Student: The target is a bacterial ArsR family transcriptional regulator.

Target sequence: MSDFTRDAQLFKALADEKRLLILDYLKNGETCACVLIDVLGIAQSALSYHMKILCQSGIVSSRQDGKWKHYRLSESGADELLERLKVITDSKGEPANACPCLQKSS

Starting minibinder sequence: NIILSKAQLEKRSNAIYIRVHAIYERGKAGELREAIEAFSRLIPDAEELLRIHRAQEDPDPRVDEEARSDIAFMKDQIAEYKRRLAQ

Tutor: The structures and outcomes we discuss are computed predictions, unverified by measurement.

Student: Binder F73, in helix 3, rests against target K67 and W68. Following F73M, how does binding compare with the start?

Tutor: It is predicted to be far worse, with no reliable bound arrangement. Flexible methionine probably cannot stand in for the flat ring.

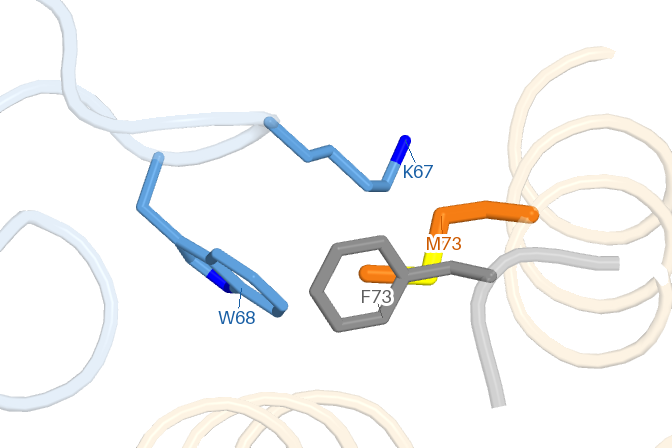
F73M is shown with the old side chain gray, the new one orange, and target K67 and W68 blue. Throughout, dashed lines are the polar contacts of just the one model drawn; the text counts only contacts that most of the models share.

Student: Binder D70, also in helix 3, forms a salt bridge with target K67. Tell me whether D70Q affects binding.

Tutor: It seems to: predicted binding weakens sharply. The binder's placement becomes uncertain, plausibly because neutral glutamine loses the charge pairing.

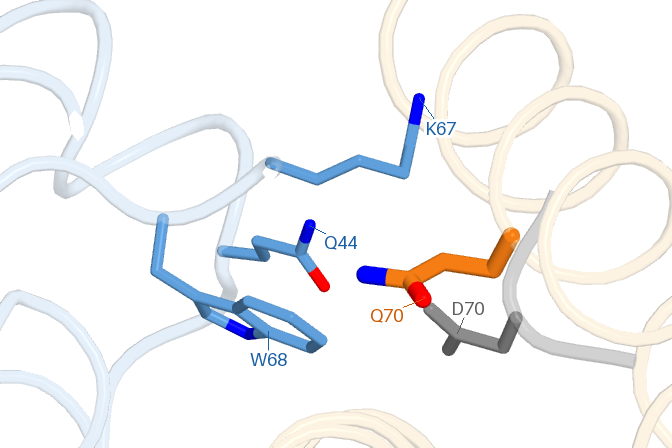
D70Q is shown with target Q44, K67 and W68.

Student: Binder Y17, in helix 1, touches target C34, I37, Q44 and W68. What is expected of Y17G?

Tutor: Probably greatly diminished binding. No convincing complex emerges. Glycine removes the ring spanning those residues and may also loosen the helix.

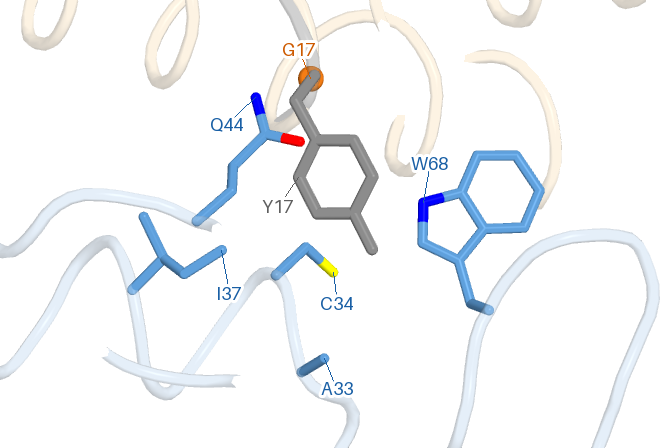
Y17G is overlaid on the earlier design's pose, with target A33, C34, I37, Q44 and W68.

Student: Neighboring binder I18 lies against target C34 and D38. Can I18V be regarded as beneficial?

Tutor: No, it is predicted to be highly detrimental, leaving the docking uncertain. Valine may be too short to reach that target helix. The start remains the best design so far.

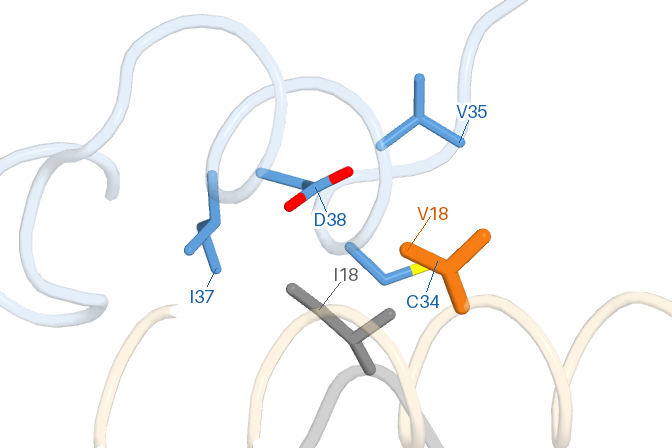
I18V is shown with target C34, V35, I37 and D38.

Student: Binder R62, in helix 3, makes no consistent target contact. How does the R62D candidate compare?

Tutor: It is predicted to bind better and becomes the best design so far. D62 hydrogen-bonds to target S45, whose hydroxyl likely suits a short carboxylate. Elsewhere, binder S13 gains a backbone hydrogen bond with target Q44, and binder Y24 settles against target D65.

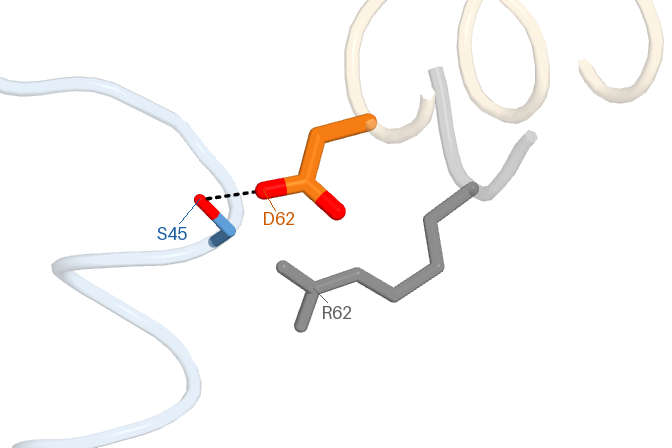
R62D is shown with target S45.

Student: Binder E10, in helix 1, touches target A43. Does E10H affect binding?

Tutor: It seems to: predicted binding improves, and the replacement is kept alongside R62D. H10 touches the same alanine, so the contacts don't explain the gain. A ring may cover that small nonpolar residue better than a carboxylate.

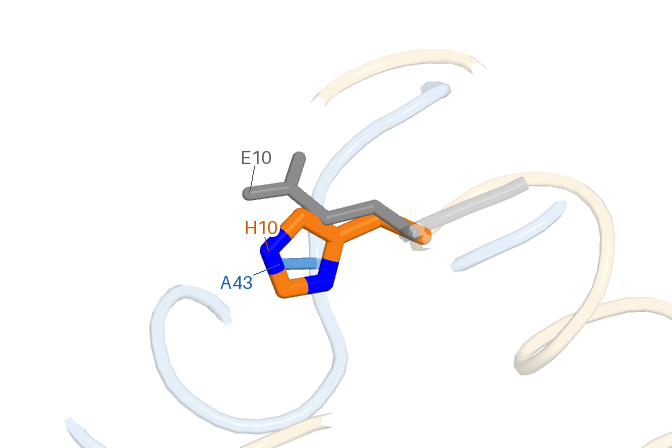
E10H is shown with target A43.

Student: What is the expected outcome of F73Q, replacing the binder ring against target K67 and W68?

Tutor: Probably much weaker binding than the best design so far. Glutamine still meets both, but binder Y24 loses its packing against target D65 and G66 and its hydrogen bond to the G66 backbone. The phenyl ring may help seat this whole region.

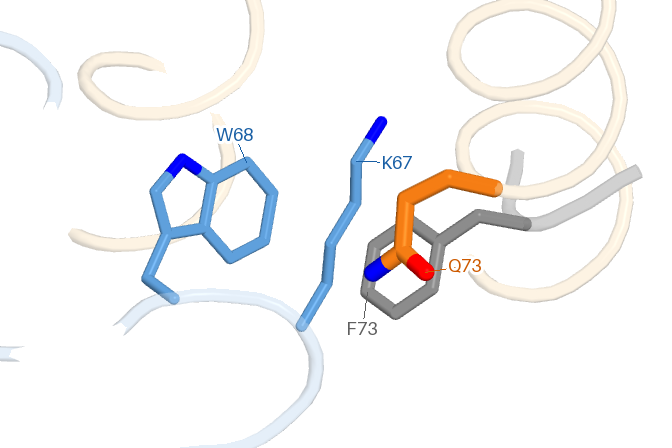
F73Q is shown with target K67 and W68.

Student: Is Y17I beneficial, where the binder's tyrosine spans target C34, I37, Q44 and W68?

Tutor: No, predicted binding is far worse, and no dependable pose emerges. Being hydrophobic seems insufficient without tyrosine's reach and flat face.

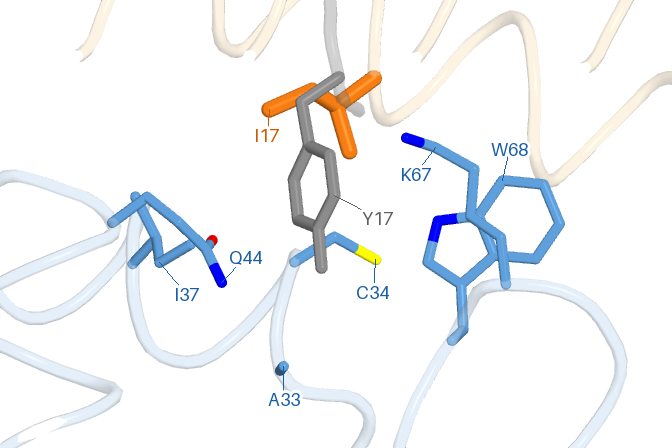
Y17I is shown with target A33, C34, I37, Q44, K67 and W68.

Student: Binder K28, in helix 1, forms a salt bridge with target D65. How does K28R compare with the best design so far?

Tutor: It is predicted to bind far worse. The bridge survives, but binder Y24 loses its packing against target D65 and G66 and its bond to the G66 backbone. Arginine's bulkier tip may disturb that fit.

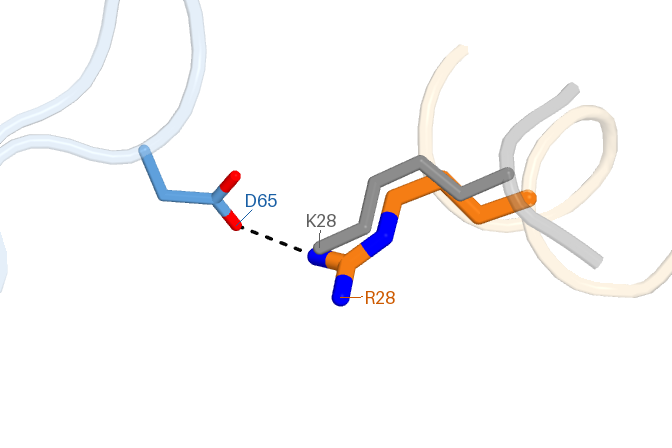
K28R is shown with target D65.

Student: Binder H21, in helix 1, sits against target C32, C34 and W68. Tell me whether H21A affects binding.

Tutor: It seems to: modelled binding weakens greatly. Alanine still touches target C34 and W68 but misses C32, probably leaving a gap.

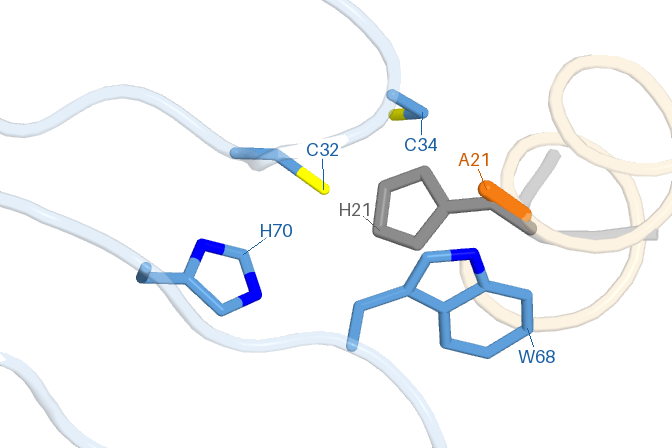
H21A is shown with target C32, C34, W68 and H70.

Student: What is expected of H21F, at that same contact with target C32, C34 and W68?

Tutor: Probably severely diminished binding, with no trustworthy placement. A ring alone seems inadequate, so histidine's smaller size or polar nitrogens may matter.

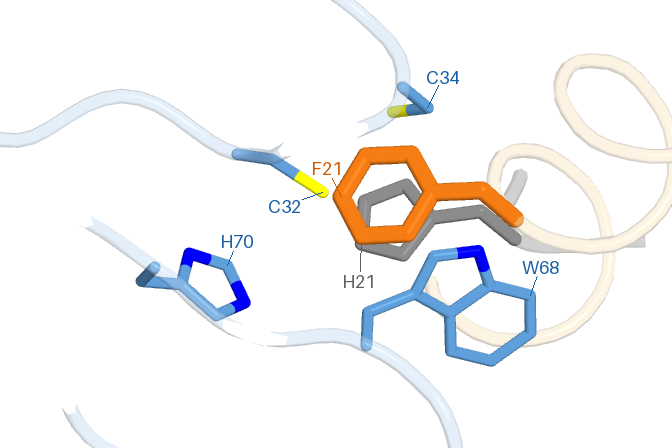
H21F is shown with target C32, C34, W68 and H70.

Student: Binder S13, in helix 1, now has backbone and side-chain hydrogen bonds with target Q44. Can S13T be considered beneficial?

Tutor: No, it is predicted to be detrimental. Threonine only grazes target Q44, perhaps because its extra methyl spoils the bonding geometry.

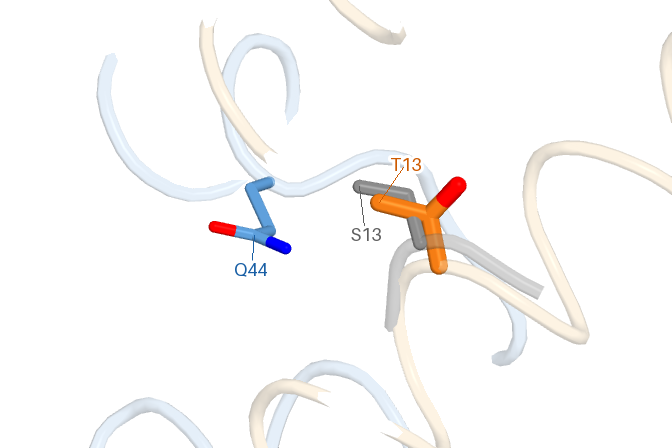
S13T is shown with target Q44.

Student: Following S13F, which replaces that same partner of target Q44, how does the candidate compare?

Tutor: It is predicted to bind far worse than the best design so far. Phenylalanine scarcely meets target Q44, binder I18 loses its contact with target I37, and binder D62 loses its bond to target S45. The bulk may push the surfaces apart.

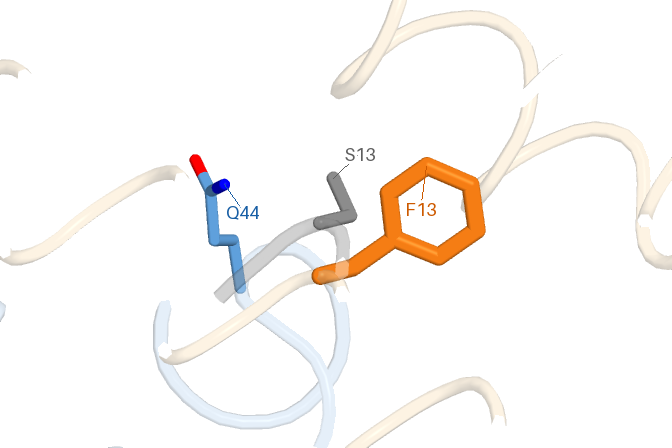
S13F is shown with target Q44.

Student: Binder V20, in helix 1, touches target W68. Does V20A affect binding?

Tutor: It seems to: predicted binding improves, making this the best design so far. Alanine keeps the contact, and binder Y17 gains a backbone hydrogen bond with target W68. The smaller side chain probably lets the tryptophan settle closer.

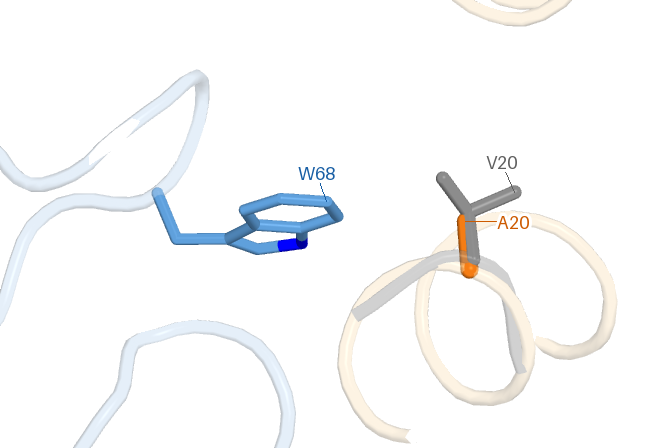
V20A is shown with target W68.

Student: Binder H10 rests on target A43. What is the expected outcome of H10V?

Tutor: Probably much weaker binding. The complex is poorly defined. Short, branched valine may lack the reach of histidine or glutamate, and it suits helices less well.

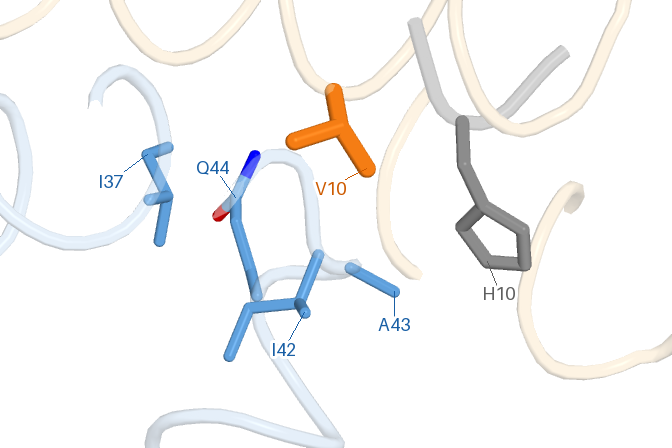
H10V is overlaid on the earlier design's pose, with target I37, I42, A43 and Q44.

Student: Binder I18 now contacts target C34, I37 and D38. Is I18L beneficial?

Tutor: No, it is predicted to be strongly detrimental. Leucine trades target I37 for V35. Binder K28 gains packing against target D65, but binder S13 loses its bonds to target Q44, and binder F73 leaves target G66. Since valine also fares badly, isoleucine's length and branching both seem important.

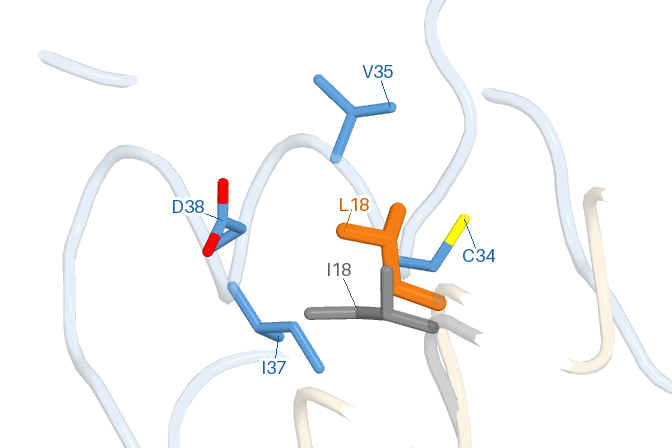
I18L is shown with target C34, V35, I37 and D38.

Student: Binder F73 covers target G66, K67 and W68 in the best design so far. How does F73N compare?

Tutor: It is predicted to bind far worse. Asparagine reaches only target K67. Although binder K28 gains packing against target D65, binder S13 and Y17 lose their hydrogen bonds with target Q44 and W68, respectively. Like methionine and glutamine, it probably lacks the broad face needed here.

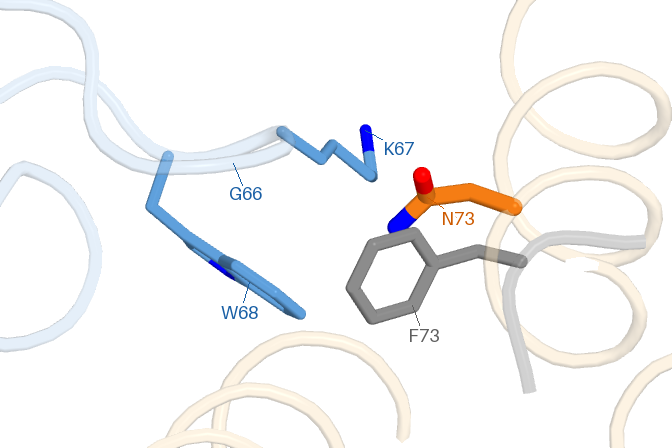
F73N is shown with target G66, K67 and W68.

Student: Tell me whether D70E, at the binder's salt bridge with target K67, affects binding.

Tutor: It seems to: computed binding weakens sharply, with no reliable docking. Charge alone is apparently insufficient. Glutamate and glutamine are both longer than aspartate, so length could explain both results.

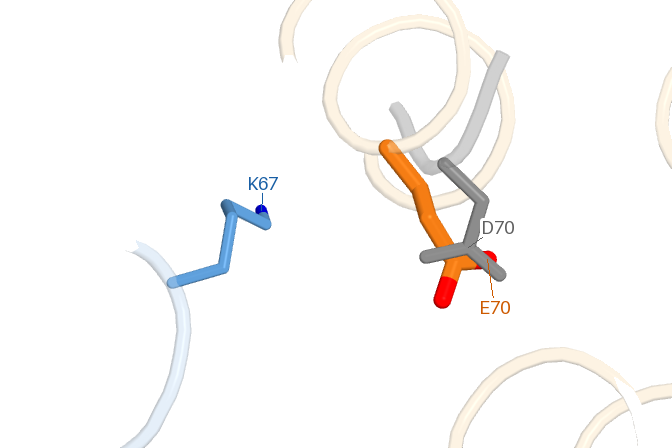
D70E is shown with target K67.

Student: Binder H21 still meets target C32, C34 and W68. What is expected of H21A with V20A present?

Tutor: Probably greatly diminished binding, this time without a credible pose. Trimming position 20 apparently cannot compensate for losing histidine's packing.

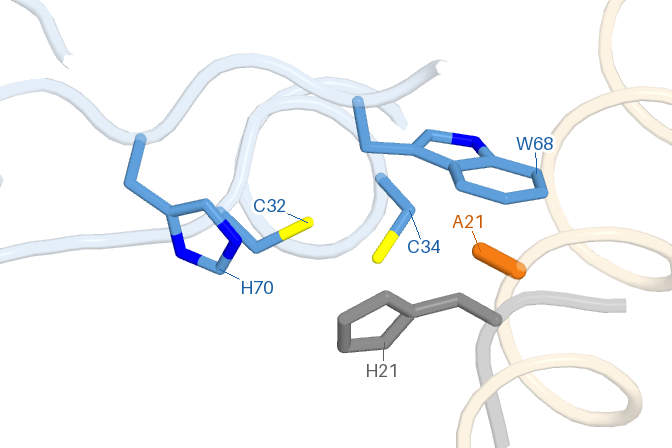
H21A is shown with target C32, C34, W68 and H70.

Student: Which candidate is best overall?

Tutor: The one carrying E10H/V20A/R62D, which is predicted to bind far better than the start, with a confidently modelled interface.

Its sequence: NIILSKAQLHKRSNAIYIRAHAIYERGKAGELREAIEAFSRLIPDAEELLRIHRAQEDPDPDVDEEARSDIAFMKDQIAEYKRRLAQ

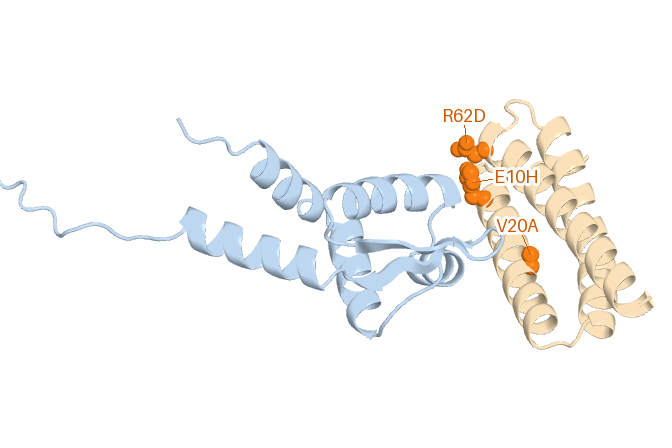
The final complex shows the target in pale blue and the binder in pale orange, with side chains that differ from the start as orange spheres.

Student: What does this target want from a binder?

Tutor: The predictions favor surrounding target W68 with the rings of binder Y17, H21, Y24 and F73, with a small alanine at position 20 leaving room. Binder Y17 and I18 also cover target C34 and I37, while histidine is the preferred residue of those tried at binder position 10, against target A43.

Around this packing, they favor closely fitted polar partners: binder S13 for target Q44, binder D62 for target S45, binder D70 for target K67, and binder K28 for target D65.

They disfavor removing the rings at binder positions 17, 21 and 73, enlarging S13, or placing valine at 10. Even the similar-looking replacements I18V, I18L, H21F, K28R and D70E carry large predicted costs, so side-chain length and shape appear to matter along with charge and hydrophobicity.